User: The target is a BLUF domain-containing protein from Gammaproteobacteria.

Target sequence: MPTPASEKQFGNSSEILISKTYLSRAVRPFIEEDLESLLVNCRENNAKVNVTGALLHHNDYFMQLLEGTSVEVEAVYARIAADPRHEVMSILFEDEISARFFPDWSMGYRAANMIPSKALNQVYESAKFDSKRFPINDFLMMFSDDK

Starting nanobody, numbered sequentially along the chain: QVQLQESGGGLVQAGGSLRLSCAASGSTSNILLMGWYRQAPGKEREFVAGILINGRTNYADSVKGRFTISRDNAKNTVYLQMNSLKPEDTAVYYCAVFKPEPLSGKPEYFDIKNYWGQGTQVTVSS

This is the structural model for those sequences.
Amino acid sequence: MPTPASEKQFGNSSEILISKTYLSRAVRPFIEEDLESLLVNCRENNAKVNVTGALLHHNDYFMQLLEGTSVEVEAVYARIAADPRHEVMSILFEDEISARFFPDWSMGYRAANMIPSKALNQVYESAKFDSKRFPINDFLMMFSDDK
Amino acid sequence: QVQLQESGGGLVQAGGSLRLSCAASGSTSNILLMGWYRQAPGKEREFVAGILINGRTNYADSVKGRFTISRDNAKNTVYLQMNSLKPEDTAVYYCAVFKPEPLSGKPEYFDIKNYWGQGTQVTVSS
């Protein structure tokens, strides 16, 4: 049963939260200064438009998750995808969400723990063909404090 | 902090079925993944099945088609339905949860914290 008198309808009731997760590869290895500059810029830009997310970094590969309204996430993604320092390889997830996964971060950052990466590099490269088979569990394990 | 409680293990004949349950309690918001891992004697712990918060599932090739992961959001519980069990499925099965948490002293960074249950034994006899 609706709550007509006690609830204002927001101006545009199409405000839906989405999550967009993608895998990219650095065109050349980032030096620490490039990475820090990227993170500062992402955090400032994301905060201006209430986008939250995370950057997971292993070798030359990044997995980045963005959360927010569709308009803001797509705008932030378009700017990031145009950055010539990396190449987007695959969209892993693009879904409506009911709650943010990373609500406390405009762009959280985590580099991988030491894990042999040769087999995973091949998996990263194959994600161009079938993103649904991307081994998200193995990938997340690389960023865990437990083995 | 997350506490995990598995149940449903036991002894079963080959070809049989078991259903494992894992109830999560504590700080259960912002969980990225719930899943099941297993460890047979003398072997390393291996991934079995996982379910992301958005409902997407992943399976190890060795169990695909025989095992099904599902979740009950109201109970913060994940299930593993194991059908057509083989002696090779004999292992301790662990429930796991992966959750982002802020790093102490570096709030712009996070760690993915994983929590494990104590494990439940599954034994498949021939």

All structures and binding effects here come from computation, not measurement.

Does Leu33→Tyr + Ile53→Asn + Glu108→Gln reduce the binder's affinity? Leu33 touches the target's Asn137, Ile53 its Phe101, and Glu108 forms a salt bridge with its Arg43.

Expert: Yes, predicted affinity falls, so the starting design remains the template. No reliable binding pose emerges to show which mutation is responsible.

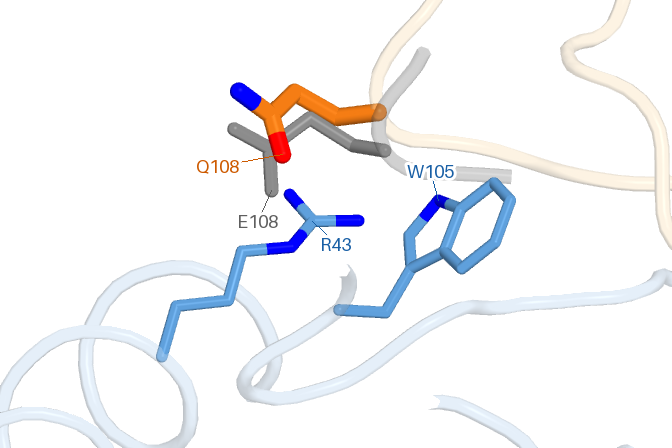
Glu108→Gln near the target's Arg43 and Trp105, with the old side chain gray, the new one orange and target residues blue. These views use one predicted model apiece and draw its polar contacts as dashes; the description keeps to bonds found in a majority of the models.

User: Explain what Leu33→Tyr + Glu108→Gln does to binding, giving up the same leucine against the target's Asn137 and the same salt bridge.

Expert: It impairs predicted binding, again with an uncertain pose. Keeping Ile53 does not rescue the pair.

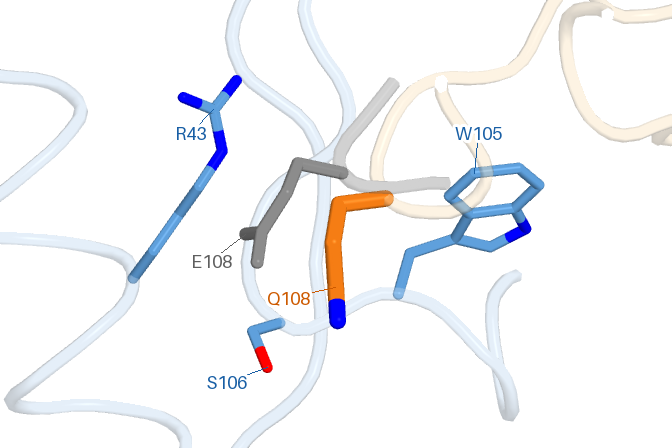
Glu108→Gln with the target's Arg43, Trp105 and Ser106.

User: Predict the consequence of Asn54→Arg + Glu108→Gln for target engagement. Asn54, in CDR2, hydrogen-bonds to the target's Asp95, while Glu108 pairs with its Arg43.

Expert: Probably weaker engagement. Arginine could in principle pair with that aspartate, but there is no dependable pose to support this or explain the loss.

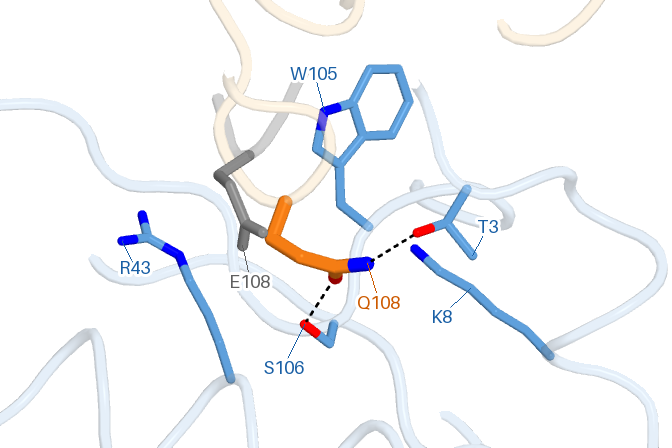
Glu108→Gln near the target's Arg43, Trp105 and Ser106.

User: Does Glu108→Gln + Tyr109→Glu reduce affinity? Next to the Glu108 salt bridge, the binder's Tyr109 rests on the target's Tyr109 and hydrogen-bonds through its backbone to the target's Trp105.

Expert: No, it raises predicted affinity, and this variant becomes the template. Gln108 hydrogen-bonds to the target's Arg43 and gains a backbone pairing with its Tyr109, which Glu109 also touches. Hydrogen bonds may compensate for the salt bridge, but Gln108 also appears in the weaker variants, so credit belongs to the pair.

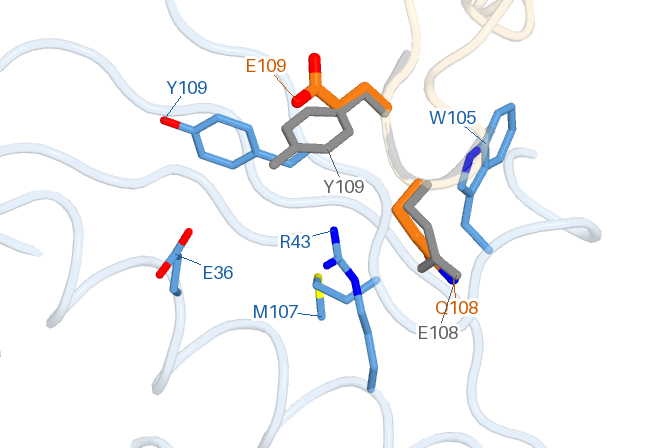
Glu108→Gln + Tyr109→Glu near the target's Arg43, Trp105, Met107 and Tyr109.

User: Explain what Leu32→Asp + Pro100→Gly does. In the starting design, Leu32 lies against the target's Phe101 and Phe102, and Pro100 against its Phe102.

Expert: It severely impairs modelled binding, leaving no trustworthy pose. Aspartate is costly to bury against aromatic rings, and glycine removes packing surface while loosening CDR3, so either could be responsible.

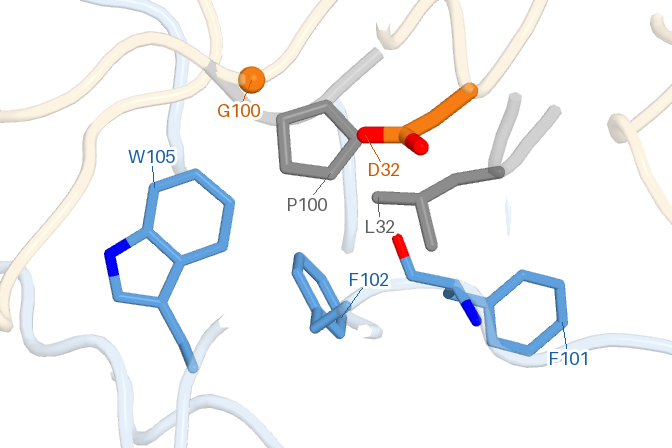
Leu32→Asp + Pro100→Gly beside the target's Phe101, Phe102 and Trp105.

User: Predict the consequence of Asn54→Gln + Pro100→Leu. Asn54 contacts the target's Phe93 and Asp95, and Pro100 its Phe102.

Expert: Probably stronger engagement, and both mutations enter the template. Gln54 trades the target's Asp95 for hydrogen bonds to its Ser19 and Thr21, and lies against its Phe93 and Phe101. Leu100 reaches the target's Trp105 as well as Phe102. Longer side chains plausibly fill this aromatic surface better, though their contributions cannot be separated.

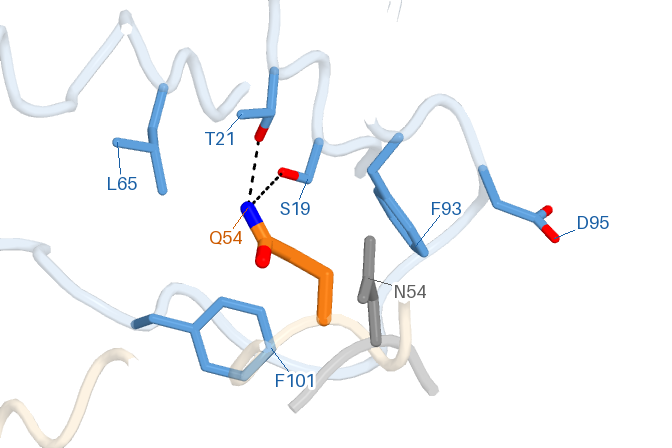
Asn54→Gln among the target's Ser19, Thr21, Phe93, Asp95 and Phe101.

User: Does Arg56→Met + Glu109→Thr reduce affinity? Arg56 hydrogen-bonds to the backbone of the target's Leu92, while Glu109 only grazes its Trp105 and Tyr109.

Expert: Yes, predicted affinity drops. Both new side chains make only glancing contact, and the binder's Pro107 loses a backbone hydrogen bond to the target's Trp105. Methionine cannot replace arginine's hydrogen bond, which may contribute.

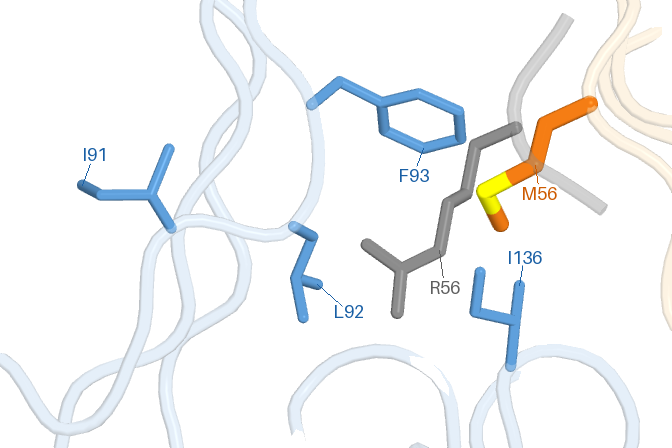
Arg56→Met near the target's Leu92, Phe93 and Ile136.

User: Explain what Ile53→Asn + Gln108→Glu + Ile112→Leu does. Ile53 touches the target's Phe101, Gln108 now hydrogen-bonds to its Arg43, Ser106 and Met107, and Ile112 meets its Leu56, Arg110 and Phe143.

Expert: It greatly impairs predicted binding, and the pose is unresolved. Glutamate cannot donate hydrogen bonds to backbone carbonyls as glutamine can, and it puts a second negative charge beside the binder's Glu109. The other mutations could matter as much.

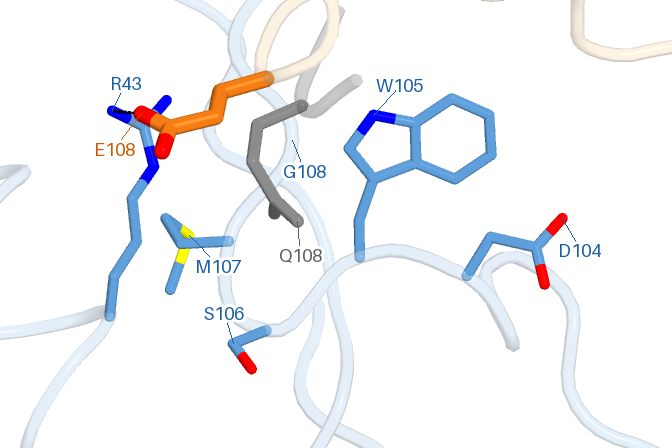
Gln108→Glu beside the target's Arg43, Trp105, Ser106 and Met107.

User: Predict the consequence of Arg56→Trp + Ile112→Val. Arg56 bonds to the target's Leu92, and Ile112 nestles against its Leu56, Arg110 and Phe143.

Expert: Probably much weaker engagement. The binder shifts, with Trp56 settling on the target's Phe93, Ile97 and Phe101, and Gln54 losing the target's Thr21. Val112 keeps only the target's Phe143. The bulky indole may displace CDR2 while the shorter valine loosens the CDR3 fit.

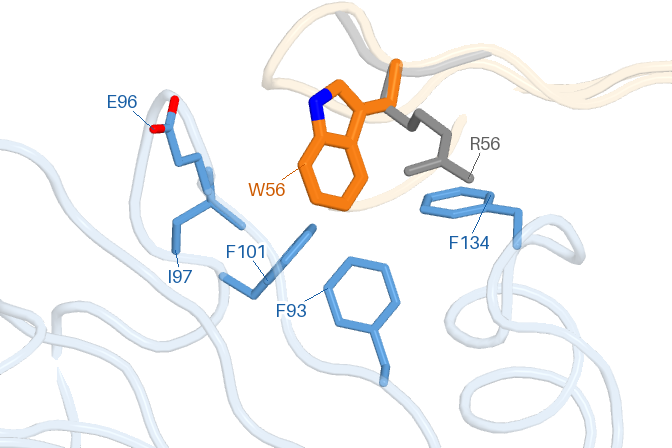
Arg56→Trp near the target's Phe93, Ile97 and Phe101, with the old binder laid onto the new pose.

User: Does Gly50→Pro + Asn58→His + Pro102→Glu reduce affinity? Gly50 and Asn58 just brush the target's Asn137, and Pro102 sits on its Trp105.

Expert: Yes, sharply in the prediction, with no credible pose. Proline could distort the nanobody's strand at position 50, and glutamate is a poor substitute for a proline ring against tryptophan.

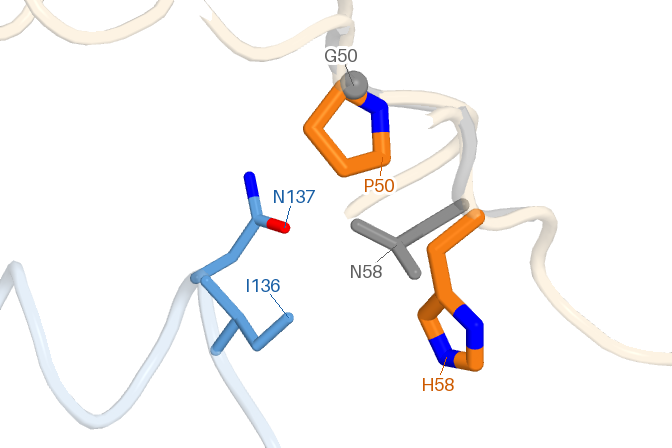
Asn58→His + Gly50→Pro near the target's Ile136 and Asn137, with the variant laid onto the earlier pose.

User: Explain what Asp111→His + Ile112→Lys does. Asp111 forms a salt bridge with the target's Arg110, and Ile112 contacts that arginine along with the target's Leu56 and Phe143.

Expert: It strongly impairs computed binding, and the binder cannot be placed reliably. Lysine brings a positive charge into a largely nonpolar spot beside an arginine, a plausible cause, though histidine's share is unknown.

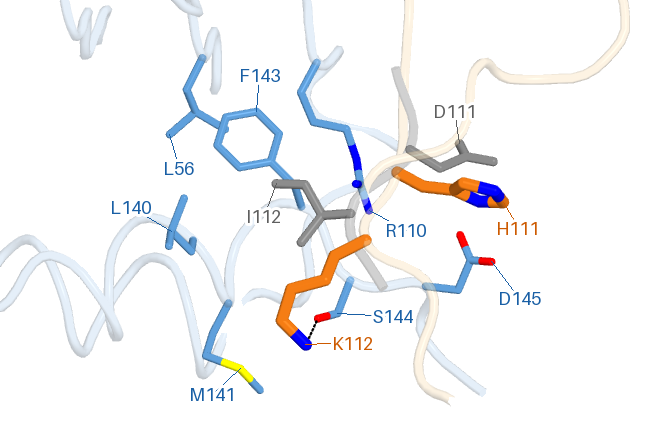
Ile112→Lys + Asp111→His near the target's Leu56, Arg110, Phe143 and Asp145.

User: Predict the consequence of Arg56→Ala + Phe110→Leu + Asp111→Gln. Arg56 bonds to the target's Leu92 and Asp111 to its Arg110. Phe110 fits among the target's Ala54, Leu56, Trp105, Gly108, Tyr109 and Arg110.

Expert: Probably weaker engagement. Ala56 and Gln111 hardly reach the target. Leu110 retains the target's Trp105, Gly108 and Tyr109 but loses the rest, suggesting that it only partly fills the pocket.

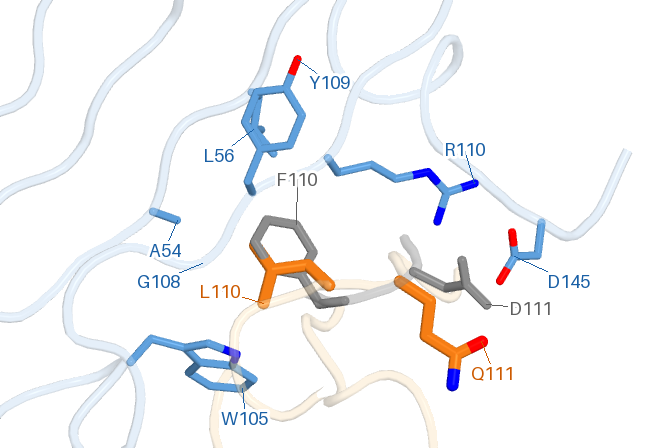
Phe110→Leu + Asp111→Gln with the target's Ala54, Trp105, Tyr109 and Arg110.

User: Does Phe98→Trp + Phe110→Val reduce affinity? Phe98 rests on the target's Leu140 and Met141, and Phe110 occupies the pocket by its Trp105.

Expert: Yes, predicted affinity falls a long way, and no clear pose remains. Valine probably leaves much of the pocket empty, while tryptophan may crowd the target's helix.

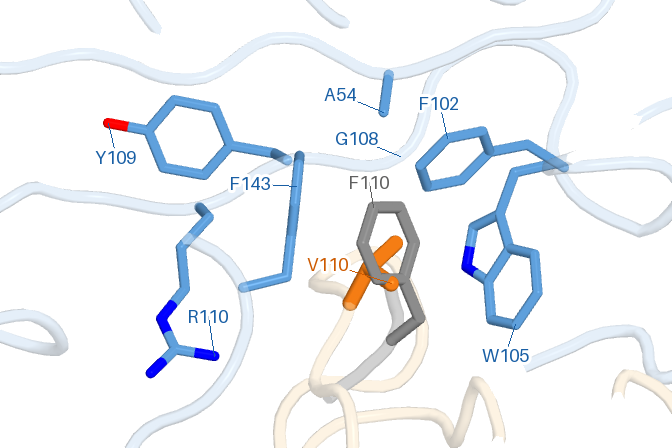
Phe110→Val among the target's Ala54, Trp105, Gly108 and Tyr109.

User: Explain what Leu33→Tyr + Ile53→Asn + Asp111→Arg does. Leu33 now touches the target's Leu140, Ile53 its Phe101, and Asp111 pairs with its Arg110.

Expert: It enhances predicted binding, giving a new template. Tyr33 spans the target's Ile136, Asn137 and Leu140, and Asn53 still touches its Phe101. Arg111 loses the salt bridge and lies against the target's Asp145. Broader helix coverage and a positive charge near that aspartate may help. However, Tyr33 and Asn53 both appear in weaker variants earlier, so any benefit seems to depend on the surrounding sequence.

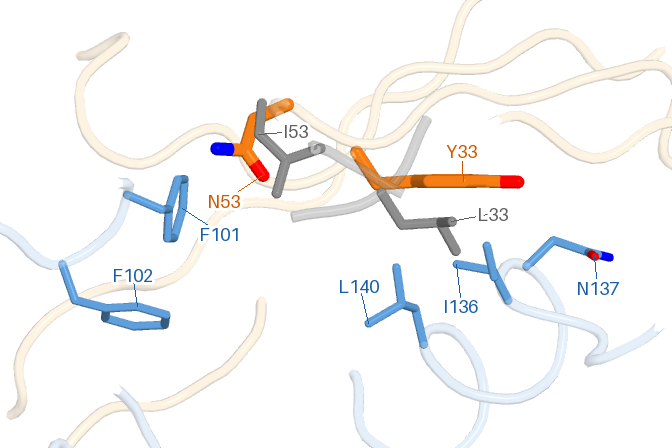
Leu33→Tyr + Ile53→Asn near the target's Phe101, Ile136, Asn137 and Leu140.

User: Predict the consequence of Arg56→Met + Ile112→Val. In this template Arg56 lies on the target's Phe93 and Ile136. Ile112 touches the target's Phe143 and Ser144 and pairs with its Asp145 backbone.

Expert: Probably far weaker engagement. Both replacements keep the same partners, and although a few contacts change elsewhere, they do not explain so large a drop. Each mutation does recur from an earlier weaker variant.

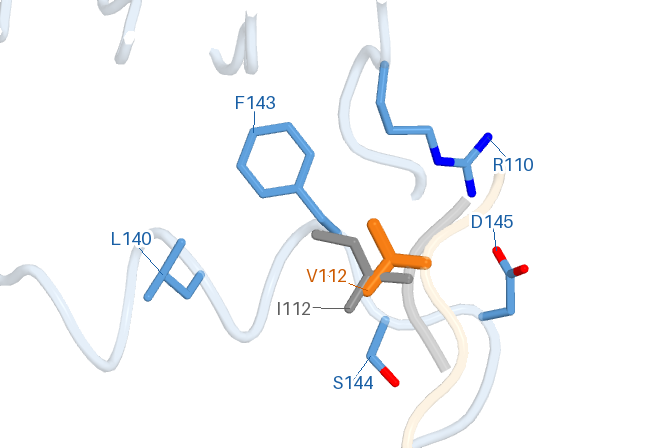
Ile112→Val beside the target's Phe143, Ser144 and Asp145.

User: Does Asn30→Trp + Leu32→Trp + Arg111→His reduce affinity? Asn30 skims the target's Phe101, Leu32 contacts its Phe101 and Leu140, and Arg111 its Asp145.

Expert: Yes, the predicted loss is large, with no settled pose. Two tryptophans may be too bulky for CDR1 here, and histidine gives up most of the positive charge near the aspartate.

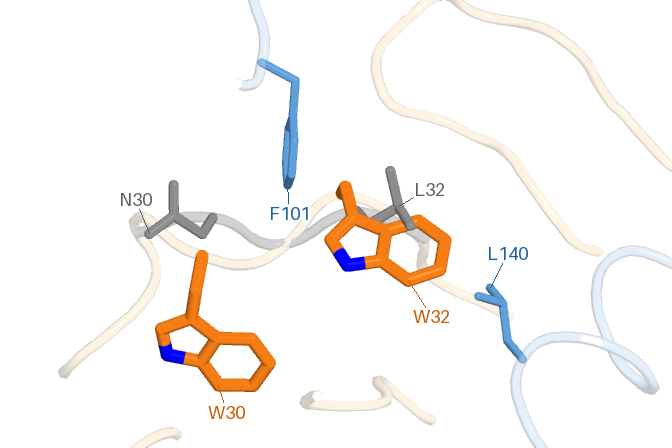
Leu32→Trp + Asn30→Trp near the target's Phe101 and Leu140, with the variant laid onto the earlier pose.

User: Explain what Asn58→Leu + Gln108→Phe + Phe110→Trp does. Asn58 hydrogen-bonds to the target's Asn137, Gln108 to its Arg43, Ser106 and Met107, and Phe110 fills the pocket by its Trp105.

Expert: It badly impairs modelled binding, and the pose is undetermined. Two hydrogen-bonding amides become nonpolar, and tryptophan may overfill the pocket. Any of these could account for it.

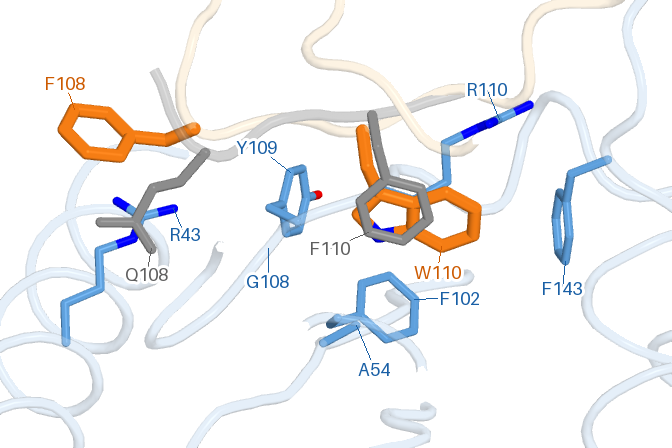
Phe110→Trp + Gln108→Phe near the target's Arg43, Ala54, Tyr109 and Phe143.

User: Predict the consequence of Phe98→Trp + Phe110→Ala + Asn114→Ser. Phe98 covers the target's Leu140 and Met141, Phe110 sits between its Ala54 and Trp105, and Asn114 hydrogen-bonds to its Ser144.

Expert: Probably much weaker engagement, without a convincing pose. Alanine would nearly empty the pocket, and serine may be too short for the hydrogen bond. Trp98 only appears alongside a smaller residue 110, so its own effect is unknown.

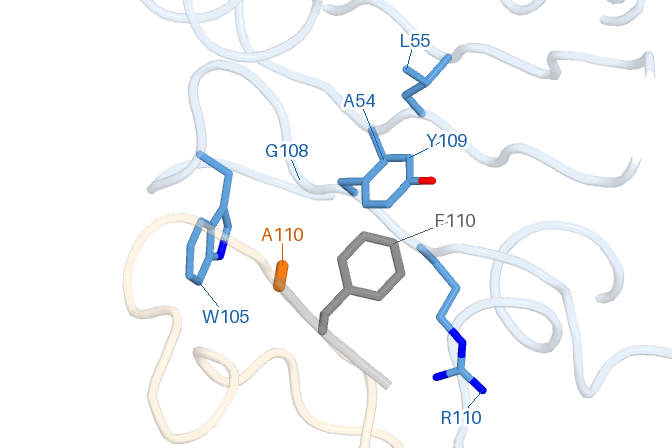
Phe110→Ala among the target's Ala54, Trp105, Gly108 and Tyr109.

User: Which design is best overall, and what does this target want from a binder?

Expert: The best carries Leu33→Tyr + Ile53→Asn + Asn54→Gln + Pro100→Leu + Glu108→Gln + Tyr109→Glu + Asp111→Arg. It is predicted to bind far better than the starting design, with moderate confidence in its interface.

Final sequence: QVQLQESGGGLVQAGGSLRLSCAASGSTSNILYMGWYRQAPGKEREFVAGILNQGRTNYADSVKGRFTISRDNAKNTVYLQMNSLKPEDTAVYYCAVFKLEPLSGKPQEFRIKNYWGQGTQVTVSS

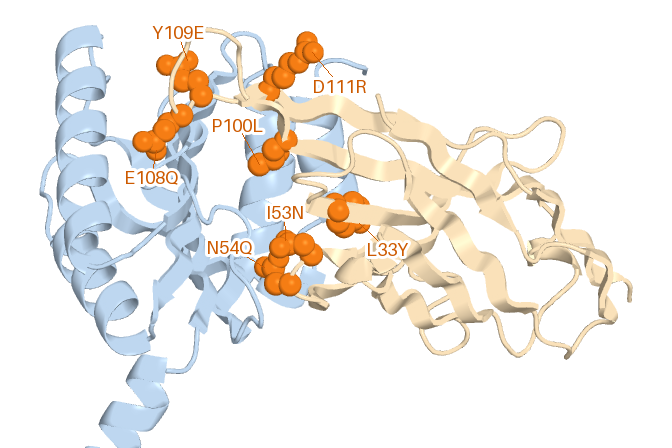
The whole final complex, with the target pale blue, the binder pale orange and side chains that differ from the start as orange spheres.

The predictions favor a CDR3 that pairs its backbone with the target's Tyr109 and Asp145. Along it, they favor a hydrogen-bonding glutamine at 108, phenylalanine at 110 in the pocket by the target's Trp105, and isoleucine at 112 against its Phe143. Arginine suits 111 in this combination, and the starting salt bridges at 108 and 111 appear dispensable.

The target's Phe101, Phe102 and Trp105 are best met by medium-sized nonpolar side chains, namely the binder's Leu32, Leu100 and Pro102. The target's helix from Ile136 to Met141 takes the rings of Tyr33 and Phe98 and a hydrogen bond from Asn58, with the long Arg56 lying across the target's Phe93 and Ile136.

The predictions argue against charges on these nonpolar patches, added tryptophans, and replacing Arg56, Gln108, Phe110 or Ile112. Since every variant changes several residues at once, these preferences are inferred from combinations.